Substitutions in a minibinder against a CobW C-terminal domain-containing protein

The target is the CobW C-terminal domain-containing protein from Paracoccus methylarcula.

Target sequence: MPVPARGHVPTPAPHGQFASLLLTPDGLVDAEGLAQALAGDPDITRAKGFVPTRTGLALLHVVGHRNSVEAATGDHPVGVVCIGLKGRLDPARLNRAMSDAEAAVRPVS

Starting binder, the first parent sequence: GEEEEEEELERYRIQLRLLLYWFKDDPDDPEETFEAARELMEEAGGLSEEEREEFERLFEEYAREIEEREQ

In silico complex, binder last:
Amino acid sequence: MPVPARGHVPTPAPHGQFASLLLTPDGLVDAEGLAQALAGDPDITRAKGFVPTRTGLALLHVVGHRNSVEAATGDHPVGVVCIGLKGRLDPARLNRAMSDAEAAVRPVS
Amino acid sequence: GEEEEEEELERYRIQLRLLLYWFKDDPDDPEETFEAARELMEEAGGLSEEEREEFERLFEEYAREIEEREQ
């Protein structure tokens, strides 16, 4: 019985081909910059969520290569969910996109 | 620790809640969103039976709405 390897293609989820990953901001986010970065990521198909910005909470929406950012009203959980093919979502790259968007808002020192 | 487990469960709830918002707000590609939410529900061992039943009802309601749109 072979031990599964990274190059081997097991059938881990015969019915589920899509997974999600939550990006959680630690502070204010450049929502437009994040939306553009996610829209350019080849490994996600959709992303949606709420991030804090200098002007308030924003709704971020990415579908394929299109993106939009709108002011959000009401109380919402903070975070951005990305959907893509299972095994293709790269947590390090996606979390880096969030970190970059946070750095873009911080005061120049 | 117990604080780390509770924080992880809260992140899981946020993730599911956002996915269900997608289902309700933008049904353009419901199969991807539905599959992602089901996968997350199967991975999360911390849902109470009541929470699981509530999310399953919502998924079934949205699946029926999509089916009715095709008619």

Structures and changes in binding alike are computed here, not measured, and whether any design really binds is unknown.

1. Candidate 1 carries two substitutions, leucine 18 to glutamate in helix 1 and leucine 40 to methionine in helix 2. In the parent sequence, the binder's Leu18 packs against the target's Phe50, Pro77, Gly79 and Val81, while Leu40 has no steady target contact. Predicted affinity is far lower, and the parent sequence stays. The model gives no reliable placement for either new side chain. A charged group in place of Leu18 probably suits this largely nonpolar patch badly, though the pair is not separated.

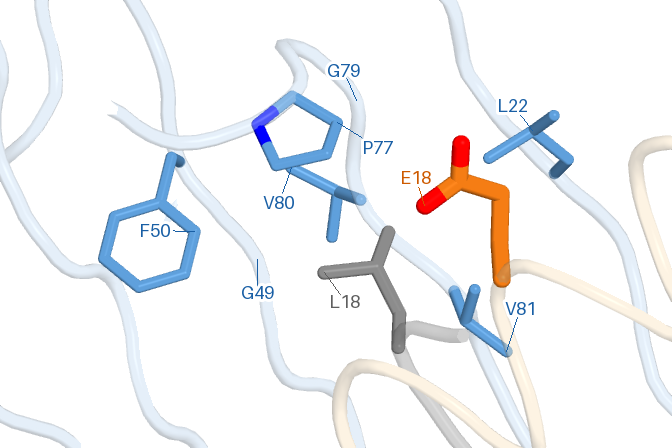
Close-up of leucine 18 to glutamate, with the old side chain in gray, the new one in orange and the target's Phe50, Pro77, Gly79 and Val81 among the residues in blue. Only one of the repeated predictions is pictured each time, with dashes for its possible hydrogen bonds; the text counts only contacts that most of the models share.

2. Candidate 2 combines glutamate 32 to methionine and glutamate 35 to glutamine, both in helix 2. The binder's Glu32 packs on the target's Phe18, hydrogen-bonds to Thr45 and forms a salt bridge with Arg46; the side chain of Glu35 hydrogen-bonds to the backbone of Gln17. The candidate scores level with the parent sequence in predicted binding, which is retained. Met32 now packs on the target's Phe18, Thr45, Arg46 and Ile83, and Gln35 on Phe18. Added nonpolar packing may offset the lost polar contacts.

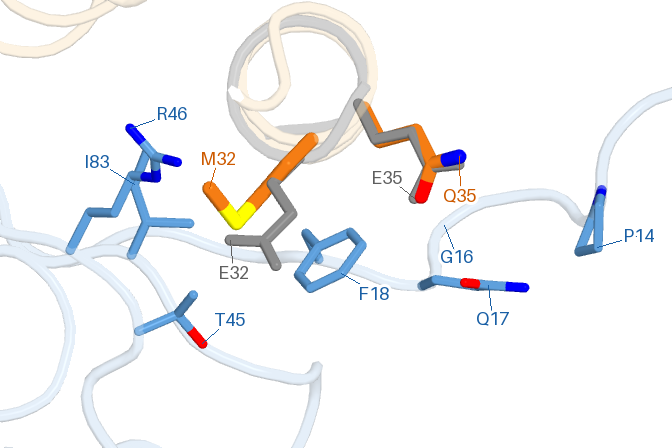
Close-up of glutamate 32 to methionine and glutamate 35 to glutamine, with the target's Gln17, Phe18, Thr45, Arg46 and Ile83 among the residues drawn.

3. Candidate 3 places two phenylalanines in helix 1: arginine 17 to phenylalanine and leucine 19 to phenylalanine. Arg17 has no steady target contact in the parent sequence, whereas the binder's Leu19 packs on the target's Ser20, Val81 and Ile83. The candidate is expected to be a much weaker binder and is set aside. Its new contacts cannot be read with confidence. Phenylalanine is bulkier than leucine, so crowding at position 19 is one possible reason, but the two substitutions are not told apart.

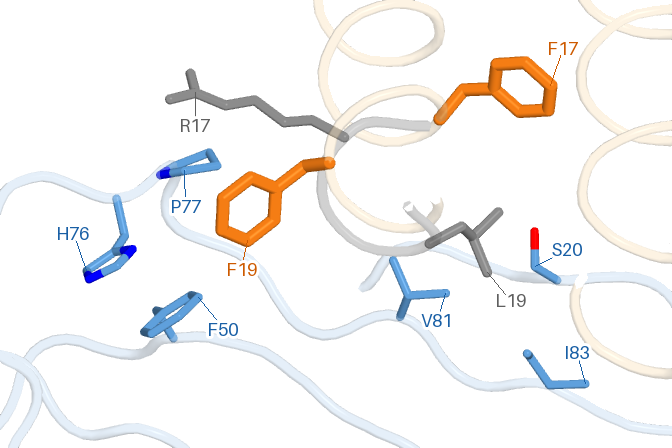
Close-up of arginine 17 to phenylalanine and leucine 19 to phenylalanine, laid onto the earlier design's pose, with the target's Ser20, Pro77, Val81 and Ile83 among the residues drawn.

4. Candidate 4 pairs glutamate 35 to glutamine with leucine 40 to glutamate, both in helix 2. Glu35 hydrogen-bonds through its side chain to the backbone of the target's Gln17; Leu40 touches nothing on the target steadily. This is a far poorer predicted binder, so the parent sequence is unchanged. No dependable contacts emerge for the new residues. Since glutamine 35 also appears in candidate 2, which holds level, suspicion falls on the charge at position 40, perhaps through the binder's own packing.

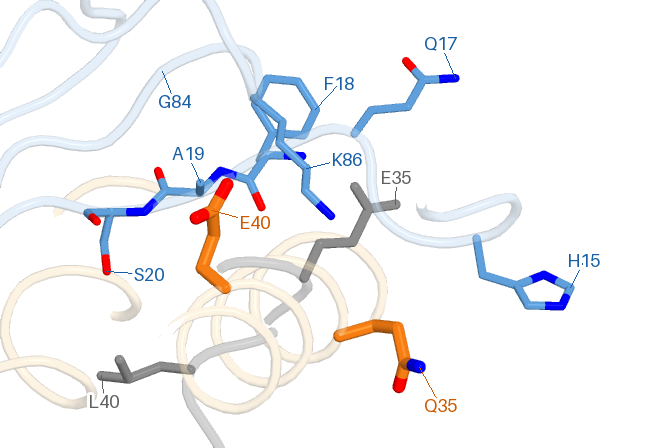
Close-up of glutamate 35 to glutamine and leucine 40 to glutamate, laid onto the earlier design's pose, with the target's Gln17, Phe18, Ala19 and Lys86 among the residues drawn.

5. Candidate 5 has arginine 11 to tyrosine and arginine 17 to methionine, both in helix 1. The binder's Arg11 only grazes the target's Leu22 and Thr24, and Arg17 makes no steady contact. Predicted affinity is about the same, and the parent sequence is kept. Tyr11 packs on the target's Leu22 and its side chain hydrogen-bonds to that residue's backbone; Met17 still lacks a steady contact. Why the extra contacts at position 11 bring no predicted gain is not clear from the model.

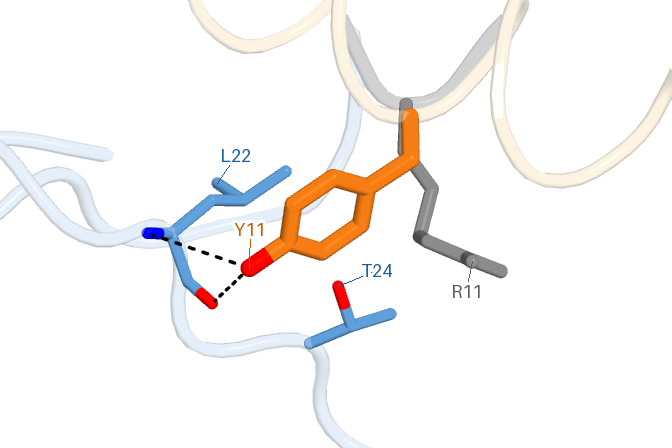
Close-up of arginine 11 to tyrosine, with the target's Leu22 and Thr24.

6. Candidate 6 joins glutamine 15 to threonine in helix 1 with aspartate 25 to serine in the loop after it. The binder's Gln15 makes hydrogen bonds with the target's Ser20, one of them to its backbone, and packs on Leu22; Asp25 forms a salt bridge with Lys48. The candidate scores below the parent sequence in predicted binding and is not carried forward. The new contacts are too uncertain to describe. Threonine is shorter than glutamine and may not reach Ser20 as well, but serine 25 could also contribute.

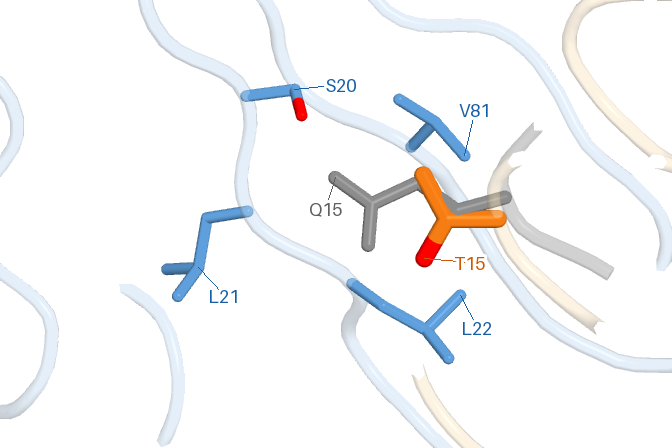
Close-up of glutamine 15 to threonine, with the target's Ser20, Leu21, Leu22 and Val81.

7. Candidate 7 changes leucine 19 to glutamine in helix 1 and glutamate 39 to tyrosine in helix 2. The binder's Leu19 packs on the target's Ser20, Val81 and Ile83, and Glu39 packs on and forms a salt bridge with Lys86. The candidate is predicted to bind more weakly, leaving the parent sequence in place. The model does not settle where the new side chains lie. Polarity beside Val81 and Ile83, loss of the charge facing Lys86, or both may be responsible.

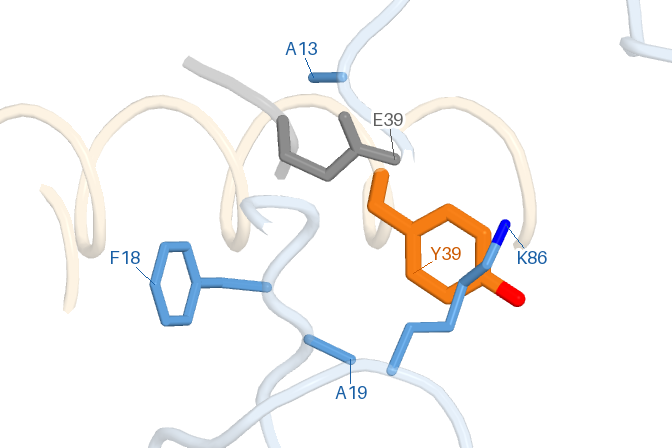
Close-up of glutamate 39 to tyrosine, with the target's Ala13, Phe18, Ala19 and Lys86.

8. Candidate 8 alters neighbors in helix 2: glutamate 32 to methionine and threonine 33 to isoleucine. The binder's Glu32 contacts the target's Phe18, Thr45 and Arg46, the last through a salt bridge, and Thr33 packs on Ile83. This candidate is a better predicted binder and becomes the new parent sequence. Met32 packs on the target's Phe18, Thr45, Arg46 and Ile83, while Ile33 makes only slight contact with Ile83. Methionine 32 makes the same contacts in candidate 2, which holds level, so contacts alone do not explain the gain.

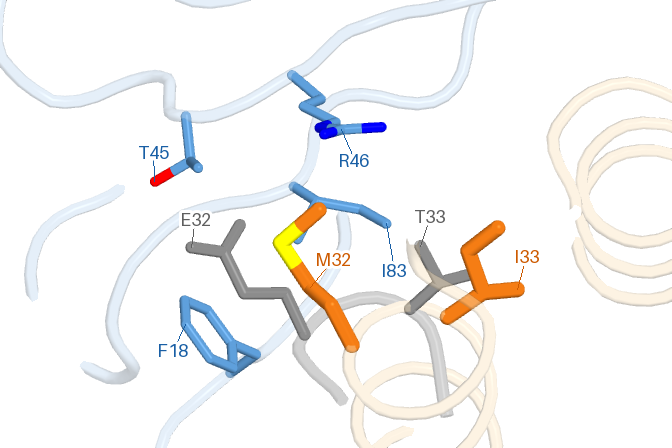
Close-up of glutamate 32 to methionine and threonine 33 to isoleucine, with the target's Phe18, Thr45, Arg46 and Ile83.

9. Candidate 9 exchanges tryptophan 22 to phenylalanine in helix 1 and alanine 36 to tryptophan in helix 2. The binder's Trp22 packs on the target's Arg46, Ala47, Lys48 and Ile83, and Ala36 on Ala19 and Ile83. Predicted affinity falls far below that of the parent sequence, which remains. Neither new residue has a trustworthy position. A large tryptophan may not fit where alanine sits close to the target, though phenylalanine 22 cannot be excluded as a cause.

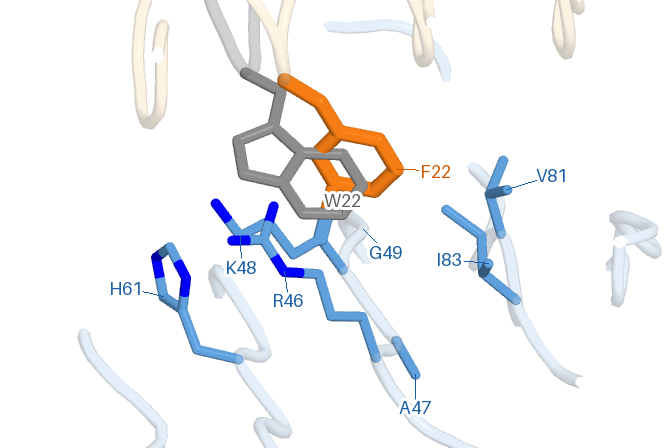
Close-up of tryptophan 22 to phenylalanine, with the target's Arg46, Ala47, Lys48 and Ile83 among the residues drawn.

10. Candidate 10 makes three substitutions: leucine 19 to alanine in helix 1, and glutamate 35 to arginine and alanine 36 to glycine in helix 2. The binder's Leu19 packs on the target's Val81 and Ile83, Glu35 on Gly16, and Ala36 on Ala19 and Ile83. The candidate is expected to be a much weaker binder, and the parent sequence carries on. No firm contacts can be assigned afterward. Less nonpolar surface at positions 19 and 36 is a plausible reason, but the three changes are not isolated.

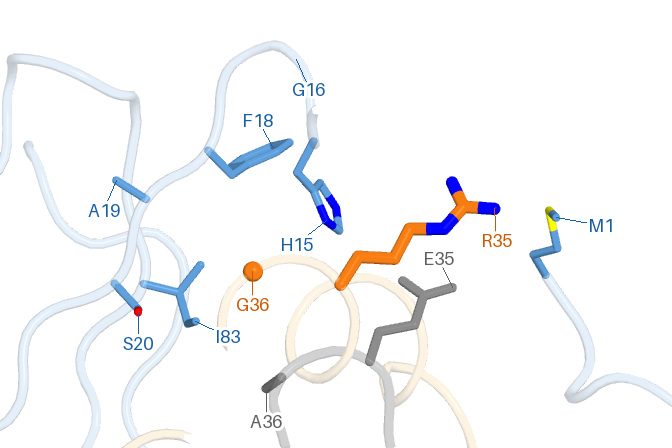
Close-up of glutamate 35 to arginine and alanine 36 to glycine, with the target's Gly16, Phe18, Ala19 and Ile83 among the residues drawn.

11. Candidate 11 brings together glutamine 15 to isoleucine and tryptophan 22 to tyrosine in helix 1 and glutamate 35 to histidine in helix 2. The binder's Gln15 hydrogen-bonds with the target's Ser20 and packs on Leu22; Trp22 packs on Arg46, Ala47, Lys48 and Ile83; Glu35 packs on Gly16. The candidate is predicted to bind far more weakly and is dropped. Its interface is not resolved reliably. Isoleucine's side chain cannot hydrogen-bond to Ser20, which may account for part of the loss.

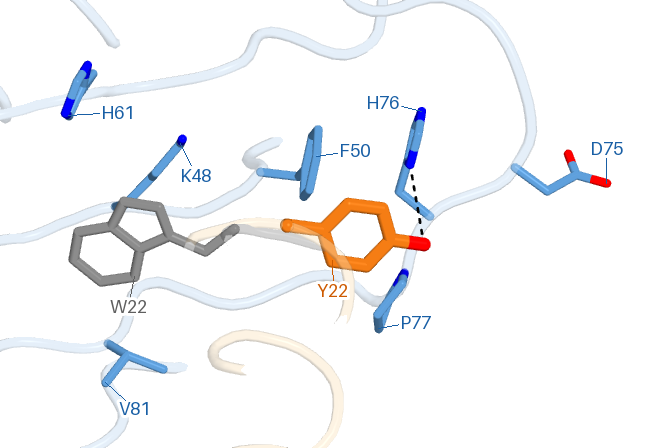
Close-up of tryptophan 22 to tyrosine, with the target's Lys48, Phe50, His61 and Val81 among the residues drawn.

12. Candidate 12 tests leucine 19 to alanine in helix 1 alongside aspartate 29 to proline in the loop. The binder's Leu19 packs on the target's Val81 and Ile83, and Asp29 packs on and forms a salt bridge with Arg46. It scores far below the parent sequence in predicted binding, so nothing is carried forward. The new contacts remain undefined. Alanine offers less nonpolar surface and proline has no charge for Arg46; either could matter.

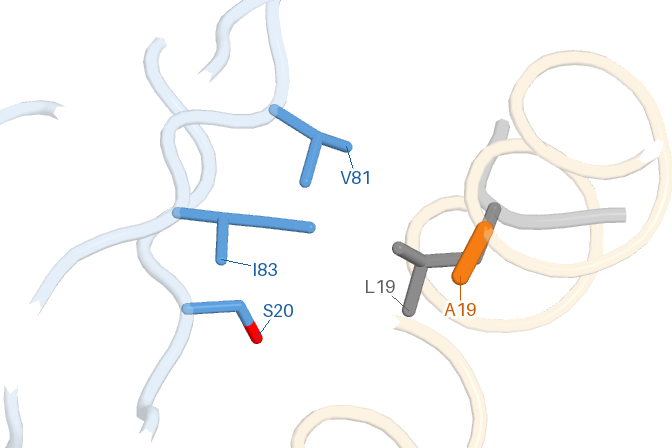
Close-up of leucine 19 to alanine, with the target's Ser20, Val81 and Ile83.

13. Candidate 13 has tryptophan 22 to aspartate in helix 1 and serine 48 to proline in a loop. The binder's Trp22 packs on the target's Arg46, Ala47, Lys48 and Ile83; Ser48 has no steady target contact. This candidate is predicted to bind more tightly and replaces the parent sequence. Asp22 forms salt bridges with the target's Arg46 and Lys48, and Pro48 still makes no steady contact. An acid facing two basic residues is a likely contributor, although proline 48 is not tested separately.

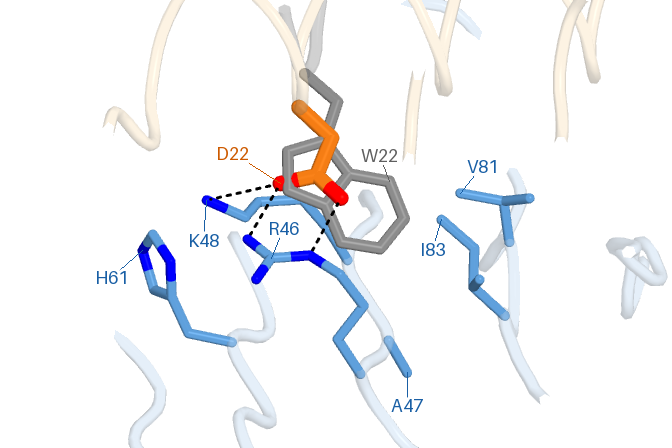
Close-up of tryptophan 22 to aspartate, with the target's Arg46, Ala47, Lys48 and Ile83 among the residues drawn.

14. Candidate 14 unites glutamine 15 to histidine in helix 1, glutamate 39 to alanine in helix 2 and tyrosine 62 to glutamate in helix 3. The binder's Gln15 hydrogen-bonds with the target's Ser20 and packs on Leu21 and Leu22, Glu39 pairs with Lys86, and Tyr62 has no steady contact. The candidate is a poorer predicted binder, and the parent sequence stands. The pose shifts: His15 keeps a hydrogen bond to Ser20 and packs on Leu21, Leu22 and Val81, but Ala39 only skims Phe18. Loss of the salt bridge to Lys86 may weaken the modelled interface.

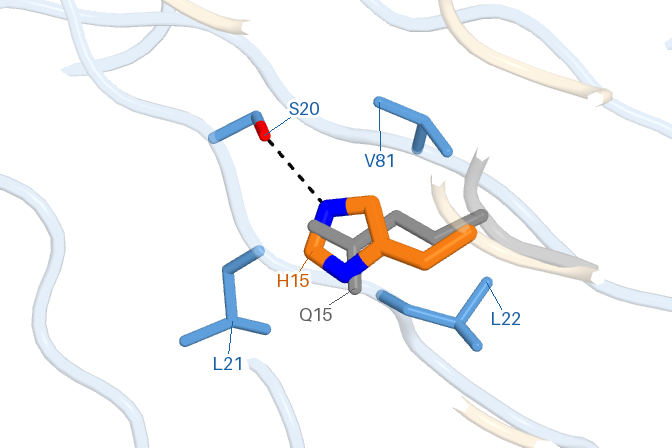
Close-up of glutamine 15 to histidine, with the target's Ser20, Leu21, Leu22 and Val81.

15. Candidate 15 introduces aspartate 25 to glutamate in the loop and glutamate 35 to glutamine in helix 2. The binder's Asp25 forms a salt bridge with the target's Lys48; Glu35 packs on Gly16 and Phe18 and hydrogen-bonds to the backbone of Gln17. Predicted binding is about equal, so the parent sequence is retained. Glu25 has no steady contact, whereas Gln35 keeps its packing and hydrogen-bonds to the backbones of both Gln17 and Phe18. The added hydrogen bond may compensate for the missing salt bridge.

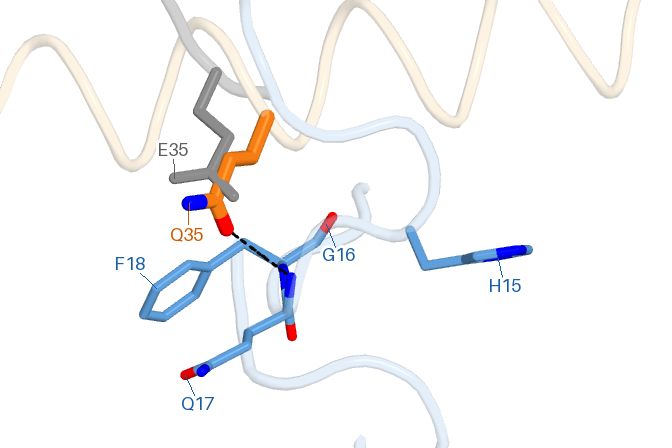
Close-up of glutamate 35 to glutamine, with the target's His15, Gly16, Gln17 and Phe18.

16. Candidate 16 puts in two aromatics, aspartate 26 to tryptophan in the loop and glutamate 39 to tyrosine in helix 2. The binder's Asp26 packs on and forms a salt bridge with the target's Arg46, as Glu39 does with Lys86. Predicted affinity is much lower, and the parent sequence persists. Trp26 packs on Lys48 and Tyr39 on Lys86, but both salt bridges are gone, as is the one between the binder's Asp22 and Arg46. Lost charge pairing is the probable reason, with no way to divide it between the two.

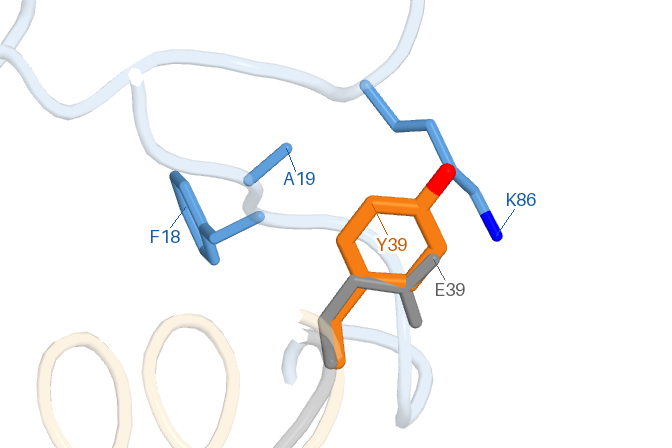
Close-up of glutamate 39 to tyrosine, with the target's Phe18, Ala19 and Lys86.

17. Candidate 17 consists of isoleucine 14 to threonine in helix 1 and aspartate 29 to alanine in the loop. The binder's Ile14 packs on the target's Leu22 and Pro77, and Asp29 forms a salt bridge with Arg46. The candidate is expected to be a far weaker binder and goes no further. Thr14 keeps Leu22 but loses Pro77, and Ala29 makes only marginal contact with Arg46. Reduced nonpolar packing and a missing charge pair both fit the result.

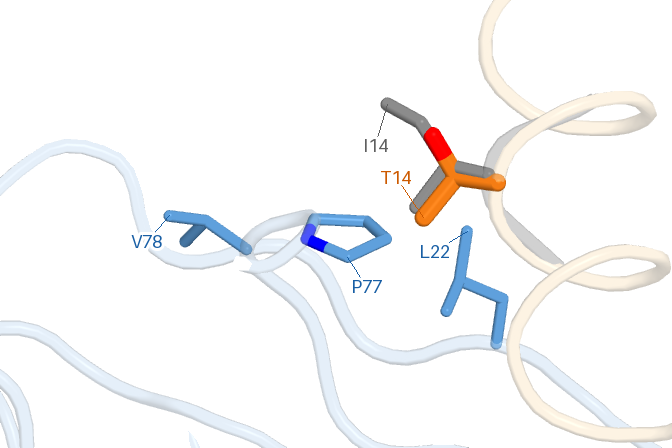
Close-up of isoleucine 14 to threonine, with the target's Leu22, Pro77 and Val78.

18. Candidate 18 includes glutamine 15 to histidine in helix 1, glutamate 35 to glutamine in helix 2 and isoleucine 66 to phenylalanine in helix 3. The binder's Gln15 hydrogen-bonds with the target's Ser20 and packs on Leu21 and Leu22; Glu35 contacts Gly16, Gln17 and Phe18; Ile66 has no steady contact. The candidate scores above the parent sequence in predicted binding and takes its place. In a shifted pose, His15 hydrogen-bonds to Ser20 and packs on Ser20, Leu21, Leu22 and Val81, Gln35 hydrogen-bonds to the backbone of Phe18, and Phe66 stays without steady contact. The binder's Arg17 and Asp22 also gain hydrogen bonds, to the backbone of Asp75 and to His76. These may help, but no single substitution can be credited.

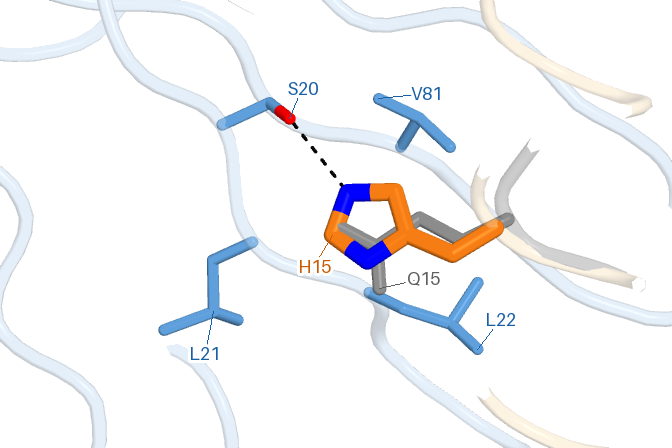
Close-up of glutamine 15 to histidine, with the target's Ser20, Leu21, Leu22 and Val81.

Candidate 18 is the best design overall, and its predicted binding is far stronger than the starting binder's.

Final binder sequence: GEEEEEEELERYRIHLRLLLYDFKDDPDDPEMIFQAARELMEEAGGLPEEEREEFERLFEEYAREFEEREQ

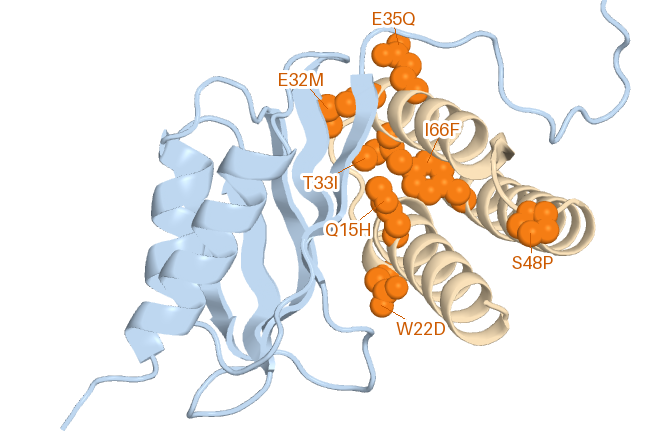
The whole final complex, with the target in pale blue, the binder in pale orange and the side chains that differ from the start as orange spheres.

What this target wants from a binder, as far as the predictions favor it, is a nonpolar strip on helix 1 bordered by well-placed acids. Positions 14, 18 and 19 carry the strip and favor isoleucine, leucine and leucine, facing the target's Leu22, Phe50, Pro77, Val81 and Ile83. Polar, charged, smaller or bulkier replacements there all appear in weaker predictions, though always beside another substitution. Position 15 favors a side chain that can hydrogen-bond to Ser20; histidine appears in both a better and a poorer candidate, so its partners matter.

The target's basic residues favor acids: aspartate at 22, 26 and 29 near Arg46 or Lys48, and glutamate at 39 for Lys86. Aspartate 22 comes with proline 48, so its share is uncertain, and by the final pose it contacts Phe50 and His76 instead. The acid at 25 looks less dependent on its salt bridge, since glutamate there holds level without one.

On helix 2, methionine 32 suits the mixed surface of Phe18, Thr45, Arg46 and Ile83, while position 35 tolerates glutamine, and arginine or histidine there occurs only in much weaker candidates. Position 36 seems to need a small alanine against Ala19. Best avoided are tryptophan or glycine at 36, loss of the acid at 39, and changes to leucine 40, which seems to matter without touching the target.